# Redesigning a minibinder for the ribonuclease P protein

The target is the protein component of ribonuclease P from Pseudomonadota, part of the enzyme that trims precursor tRNAs. Its site spans several strands, neighbouring loops and a helical surface, mixing hydrophobic patches with many lysines and arginines.

Target sequence: MVISKKIYHSSYSSIFFDDDSPDLKLKIVVKKKDYSLAVQRNKIKRWIREIFNKNLLNNGYVVVVRSGFLETGFKNISSDFQTALDNFVKGR

Starting binder, 68 residues: ESYSDYLELAEELLDTLDDYGENYEGLRRIAQWLIQRIKNTSDPEVKKILKEVLRIIIRILIDVLDED

In silico complex, binder last:
Amino acid sequence: MVISKKIYHSSYSSIFFDDDSPDLKLKIVVKKKDYSLAVQRNKIKRWIREIFNKNLLNNGYVVVVRSGFLETGFKNISSDFQTALDNFVKGR
Amino acid sequence: ESYSDYLELAEELLDTLDDYGENYEGLRRIAQWLIQRIKNTSDPEVKKILKEVLRIIIRILIDVLDED
Repeated sequence: MVISKKIYHSSYSSIFFDDDSPDLKLKIVVKKKDYSLAVQRNKIKRWIREIFNKNLLNNGYVVVVRSGFLETGFKNISSDFQTALDNFVKGR
Repeated sequence: ESYSDYLELAEELLDTLDDYGENYEGLRRIAQWLIQRIKNTSDPEVKKILKEVLRIIIRILIDVLDED
């Protein structure tokens, strides 16, 4: 089994999965240089948690967020993430 | 390869750690050293051990960087 795998990559975010970390809850890493305001980072985390909760996914995932995330918008991000998560989960 | 993806995650986390200035200098140096060692080691058994250590370091990085 893969120790860690990148399942999504774009200019604004990457998603990794670590199969060997069953106790690792969803982790969201937001670069402060890209989003200096705590309200921005909290909003980003809420959007990501919404997407993962809707898919009943949590353990093993790490999401890294870069500039352009908020500007991309929830609808577009949800669609992008959904496609990658569907492909990864089905391919397992 | 998953090894390449794991190194990419480590590098992303180190870049994020730079936002914290000098607060985690020791952790940063250990992680940087480990990434370089993995890239430069040709022995697959040594590489495997170093990757397992890097996994531990990545977990520490994530715990430090994931704000509640």

All structures and effects described here are computational predictions, not measurements. Each variant is compared with the template, the best design so far.

## The first helix and the N-terminus

Asp19Asn + Tyr20Asn replaces an aspartate that hydrogen-bonds to the backbone of target Lys32 and Lys33, and a tyrosine resting against Lys32. Predicted stability is essentially unchanged, and the template stays. Neither asparagine keeps a steady contact, which suggests the original contacts contribute little.

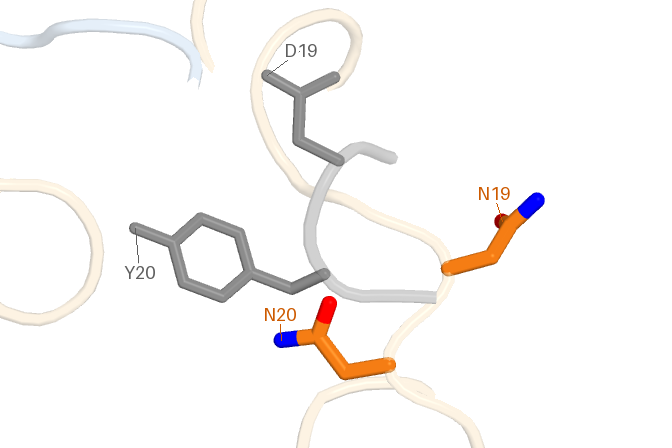
Asp19Asn + Tyr20Asn, with the old binder laid onto the new pose and no target residue near enough to draw; close-ups show old side chains in gray, new ones in orange and target residues in blue. The close-ups each come from a single predicted structure, whose polar contacts are dashed; the discussion ignores those that don't recur across predictions.

Glu8Arg reverses the charge of a residue salt-bridged to target Lys6. This variant is expected to be a weaker binder and is dropped. It has no reliable pose, but repulsion between arginine and the lysine is a plausible cause.

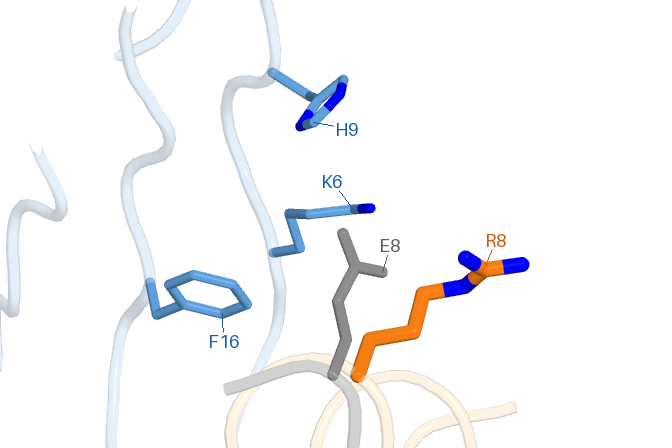
Glu8Arg beside target Lys6, His9 and Phe16.

Thr16Ala trims a side chain lying against target Val29 and Lys31. The swap is predicted to stabilize the complex, and the variant becomes the template. Alanine only grazes those residues, while binder Glu8 gains contact with target Phe16 and binder Asp15 with Lys31. The smaller, helix-favoring residue may let the helix seat better.

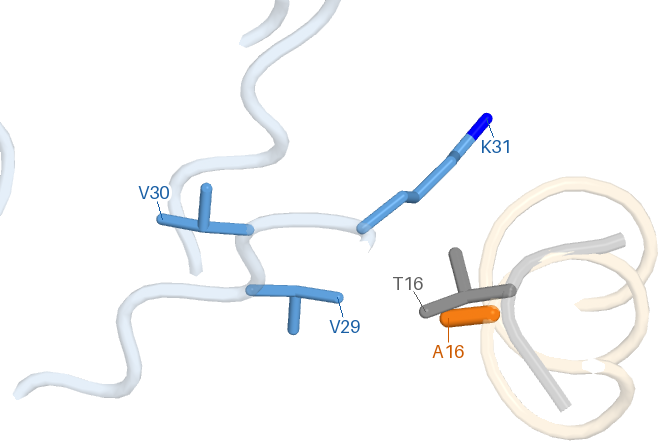
Thr16Ala with target Val29, Val30 and Lys31.

Ser2Tyr enlarges a loop residue that just brushes target Ser4. A weaker binder is expected, so the serine stays. The tyrosine finds no lasting partner, and the contacts do not explain the loss.

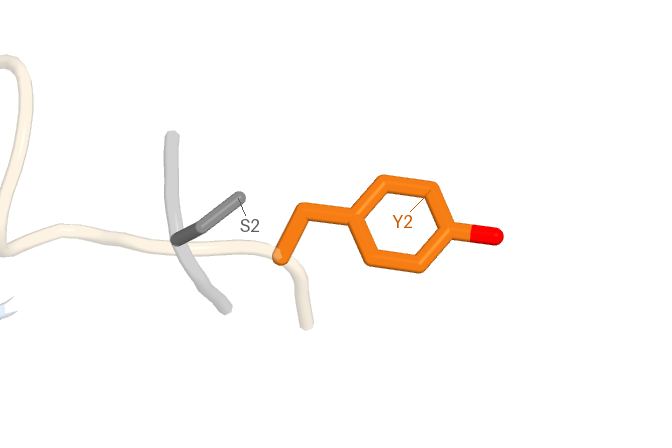
Ser2Tyr, with the old binder laid onto the new pose and no target residue within drawing range.

Asp19Pro removes an aspartate that, in this template, touches target Lys31 and Lys32 and hydrogen-bonds to the Lys32 backbone. It is predicted to stabilize the complex and is carried forward. Proline barely reaches target Lys33, but binder Tyr20 now packs against Lys32, and the third helix gains contacts with target Val29 and Val62. Proline's rigidity may help position its neighbours.

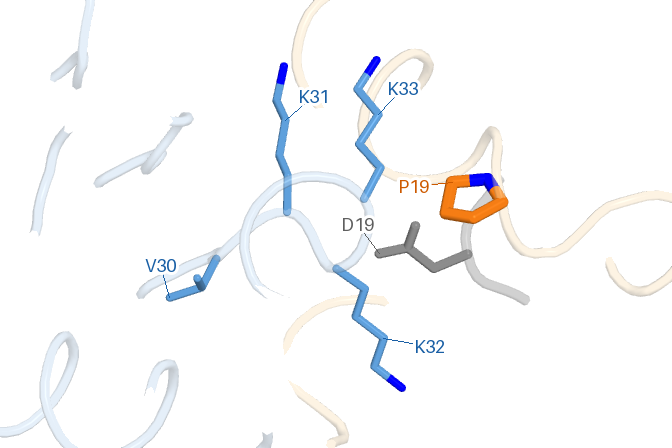
Asp19Pro beside target Val30, Lys31, Lys32 and Lys33.

## The third helix and its tail

Arg55His + Arg59Leu + Ile62Leu alters the third helix. Binder Arg55 skims target Val2, Asp18, Asp20 and Ser21, Arg59 pairs with target Asp23, and Ile62 lies against target Lys27 and Val62. The variant is expected to be a stronger binder and becomes the template. His55 hydrogen-bonds to target Asp18 and Ser21, Leu59 meets target Leu24, and Leu62 keeps the isoleucine's partners. Shorter side chains at 55 and 59 may fit more snugly, although no swap can be credited alone.

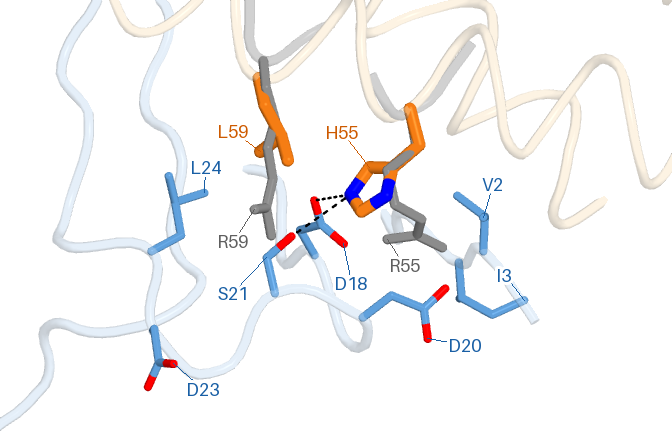
Arg55His + Arg59Leu among target Val2, Asp18, Asp20, Ser21, Asp23 and Leu24.

Leu65Phe puts an aromatic ring where leucine touches target Val29. The swap is predicted to destabilize the complex and is not kept. Phenylalanine still reaches Val29, but binder Tyr20 and Asp66 lose hydrogen bonds, so the extra bulk may nudge the binder out of place.

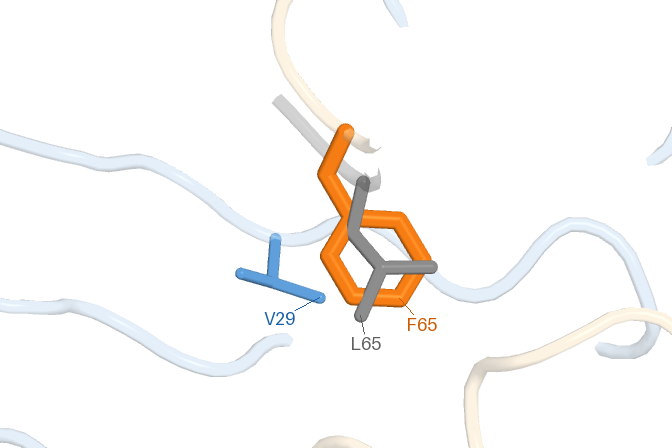
Leu65Phe next to target Val29.

Asp66Ser changes a tail residue that contacts target Lys27, hydrogen-bonds to the Ile28 backbone and forms a salt bridge with Lys45. Predicted binding is about the same, and the template is retained. Serine touches only Lys27, implying that the charge here is dispensable.

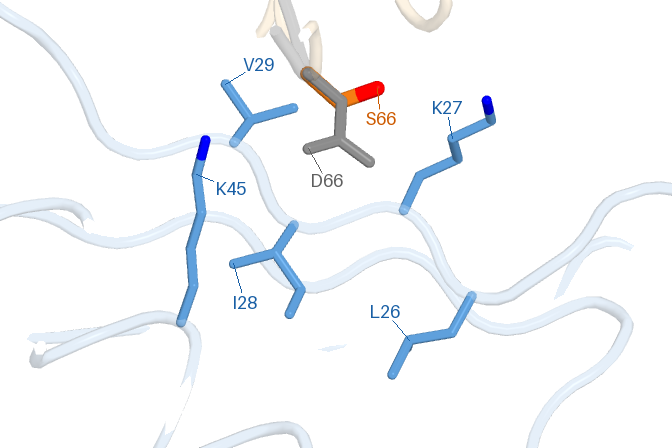
Asp66Ser with target Lys27, Ile28, Val29 and Lys45.

## Contacts across the strands and flanking loops

Tyr6Glu + Leu9Glu introduces acids where the tyrosine packs against target Val2 and Ser4, and the leucine against target Phe16. This variant is expected to be a much weaker binder and is discarded. The pose shifts, with binder Glu6 touching only Val2, and Glu9 moving to target Lys5 and Lys6 in place of binder Asp5. Losing hydrophobic packing probably matters, though the swaps cannot be separated.

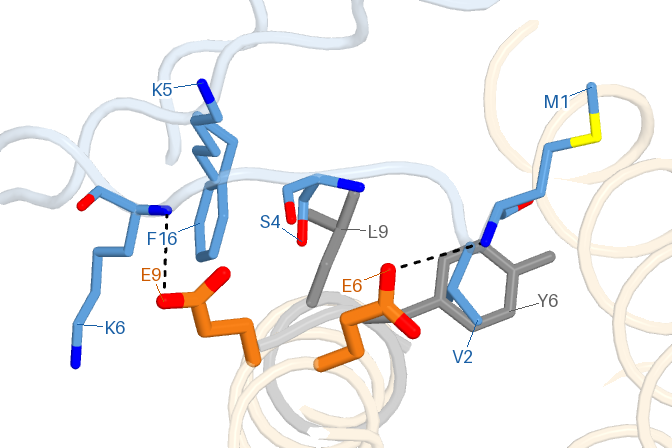
Tyr6Glu + Leu9Glu, with the old binder laid onto the new pose, near target Val2, Ser4, Lys5, Lys6 and Phe16.

Asp66Thr again replaces the aspartate that touches target Lys27, Ile28 and Lys45. It is predicted to leave stability much as it is, so the template stands. Threonine rests against target Lys27 and Val29, and binder Glu67 loses its backbone hydrogen bond to Lys45. A small polar residue seems sufficient here.

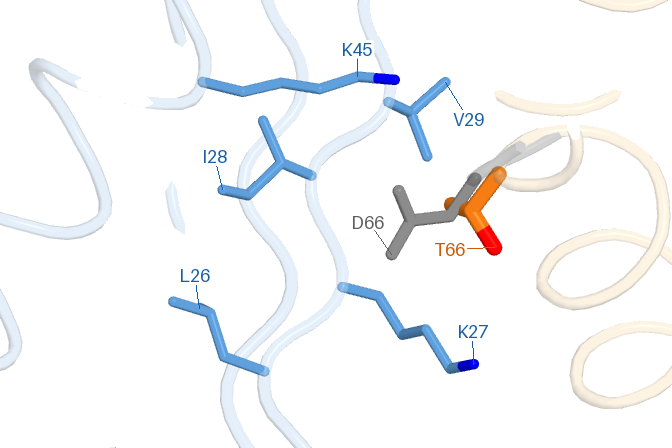
Asp66Thr with target Lys27, Ile28, Val29 and Lys45.

In Leu62Met + Asp63Asn + Glu67Asp, the original leucine contacts target Lys27 and Val62, the aspartate pairs with Lys27, and the glutamate engages target Lys32 and Lys45. The combination is predicted to destabilize the complex and is set aside. Met62 additionally reaches target Leu24, Asn63 has no steady partner, and Asp67 forms salt bridges with target Arg41 and Lys45. Binder Leu65 and Asp66 lose packing, which may outweigh these gains, but no single swap can be blamed.

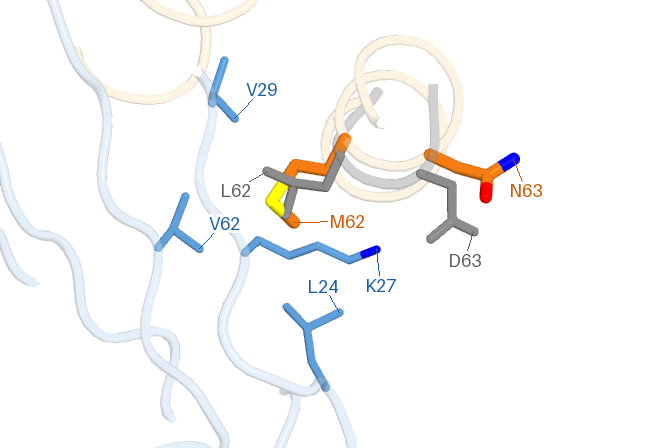
Leu62Met + Asp63Asn near target Leu24, Lys27, Val29 and Val62.

Asp15Ala + Leu59Phe replaces an aspartate salt-bridged to target Lys31 and Lys33, and a leucine resting on target Leu24. A far weaker binder is expected, and the template is unchanged. Alanine hardly reaches Lys31, while phenylalanine touches target Ser21 and Leu24. Lost charge pairing, crowding by the ring, or both could be responsible.

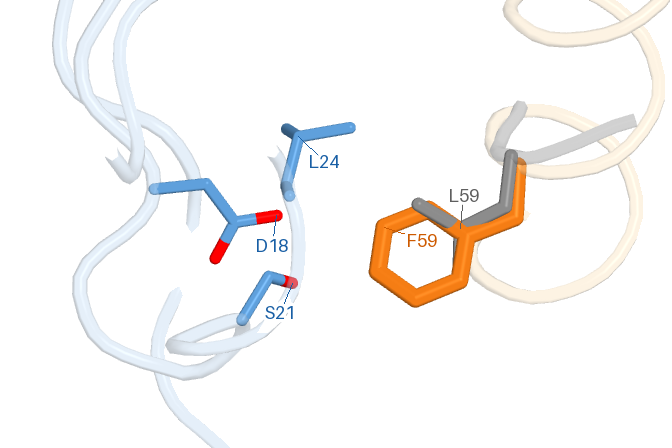
Leu59Phe beside target Asp18, Ser21 and Leu24.

## Around target Lys27

Asp66Leu places a hydrophobic residue at the position contacting target Lys27, Ile28 and Lys45. The swap is predicted to destabilize the complex and is not adopted. Leucine packs against Lys27 and Ile28 without the polar bonds, and binder Asp63 loses its salt bridge. Since serine and threonine are tolerated, leucine's bulk and nonpolar character are likelier causes than the missing charge.

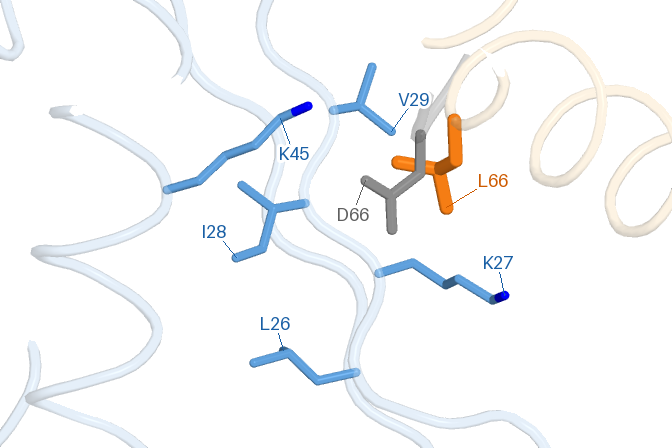
Asp66Leu with target Lys27, Ile28, Val29 and Lys45.

Asp63His removes the aspartate paired with target Lys27. The variant is expected to bind about as well as the template, which stays. Histidine makes no persistent contact, so this salt bridge appears to matter little on its own.

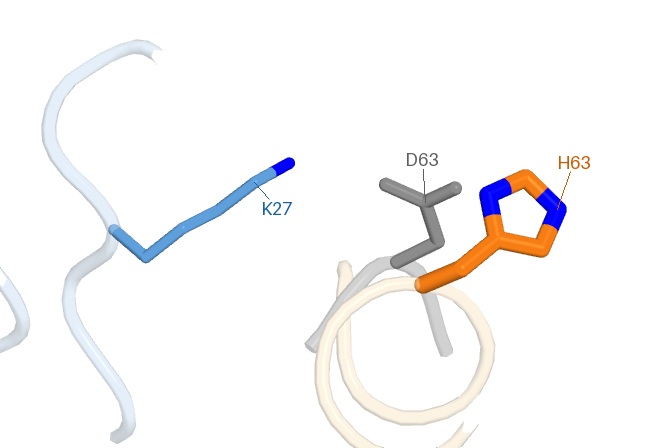
Asp63His near target Lys27.

## The ends of the binding helices

Leu7Asn + Asp18Glu changes binder residues that have no steady contact with the target. Together they are predicted to stabilize the complex, and the variant becomes the template. Asn7 remains out of contact, whereas Glu18 forms a salt bridge with target Lys33, and binder Tyr6 gains a hydrogen bond to target Asp18. Glutamate's longer reach is a plausible reason, though neither swap is tested alone.

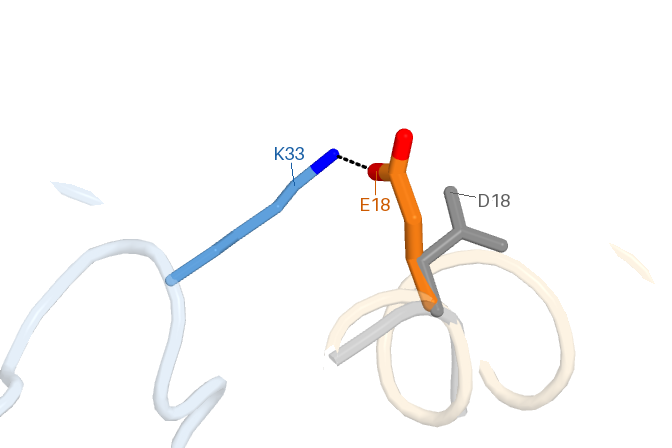
Asp18Glu with target Lys33.

Tyr6Ala + Asp66Thr removes a tyrosine that packs against target Val2, Ile3, Ser4 and Asp18 and hydrogen-bonds to Asp18, Asp20 and the Ile3 backbone. It also replaces an aspartate now paired with target Lys27. The variant is expected to be a much weaker binder and is rejected. No dependable pose emerges. Because Asp66Thr alone is neutral in the previous template, losing the tyrosine is the likelier cause.

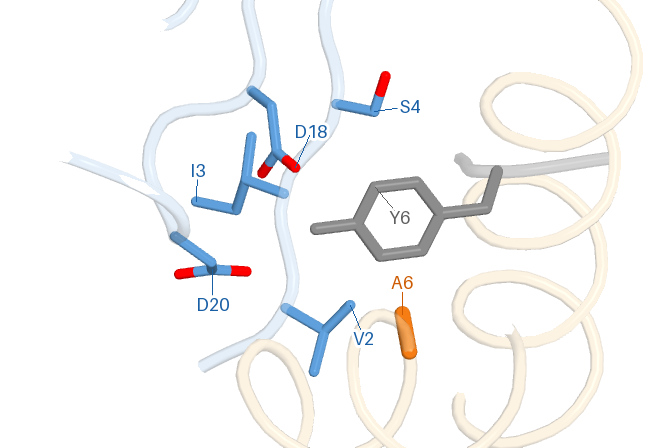
Tyr6Ala, with the variant laid onto the earlier design's pose, near target Val2, Ile3, Ser4, Asp18 and Asp20.

## The resulting interface

The best design carries Leu7Asn + Thr16Ala + Asp18Glu + Asp19Pro + Arg55His + Arg59Leu + Ile62Leu. It is expected to be a far stronger binder than the starting design, and its interface is modelled with confidence.

Final binder: ESYSDYNELAEELLDALEPYGENYEGLRRIAQWLIQRIKNTSDPEVKKILKEVLHIIILILLDVLDED

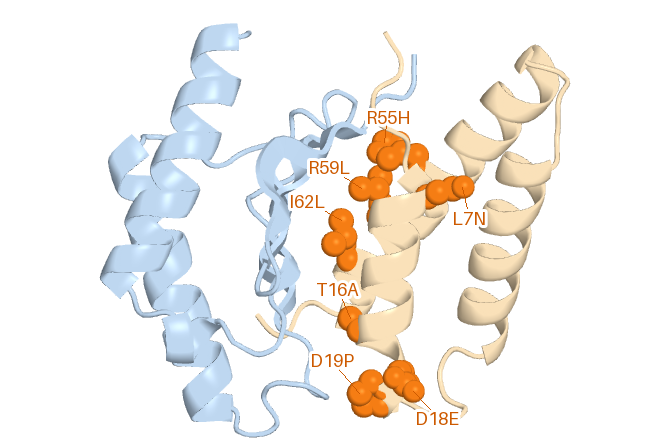
The whole final complex, with the target in pale blue, the binder in pale orange and side chains that differ from the start as orange spheres.

On the first helix, the predictions favor tyrosine at binder position 6, whose ring and hydroxyl engage the target's N-terminus and nearby aspartates, and leucines at 9 and 13 against target Phe16 and Val29. Acids at binder positions 8, 12, 15 and 18 complement target Lys6, Lys31, Lys33 and Arg66. Alanine suits binder position 16, and proline suits 19.

On the third helix, the favored combination is histidine at 55, facing target Asp18 and Ser21, with leucines at 59 and 62 against target Leu24, Lys27 and Val62. The acidic tail meets target Arg41, Lys45 and Arg49, although the charges at binder positions 63 and 66 each appear optional.

The predictions argue against removing the binder's Tyr6, placing a positive charge at 8, or adding bulk as tyrosine at 2, phenylalanine at 65 or leucine at 66. Glutamate at 9, alanine at 15 and phenylalanine at 59 are also suspect, though each is seen only alongside another swap.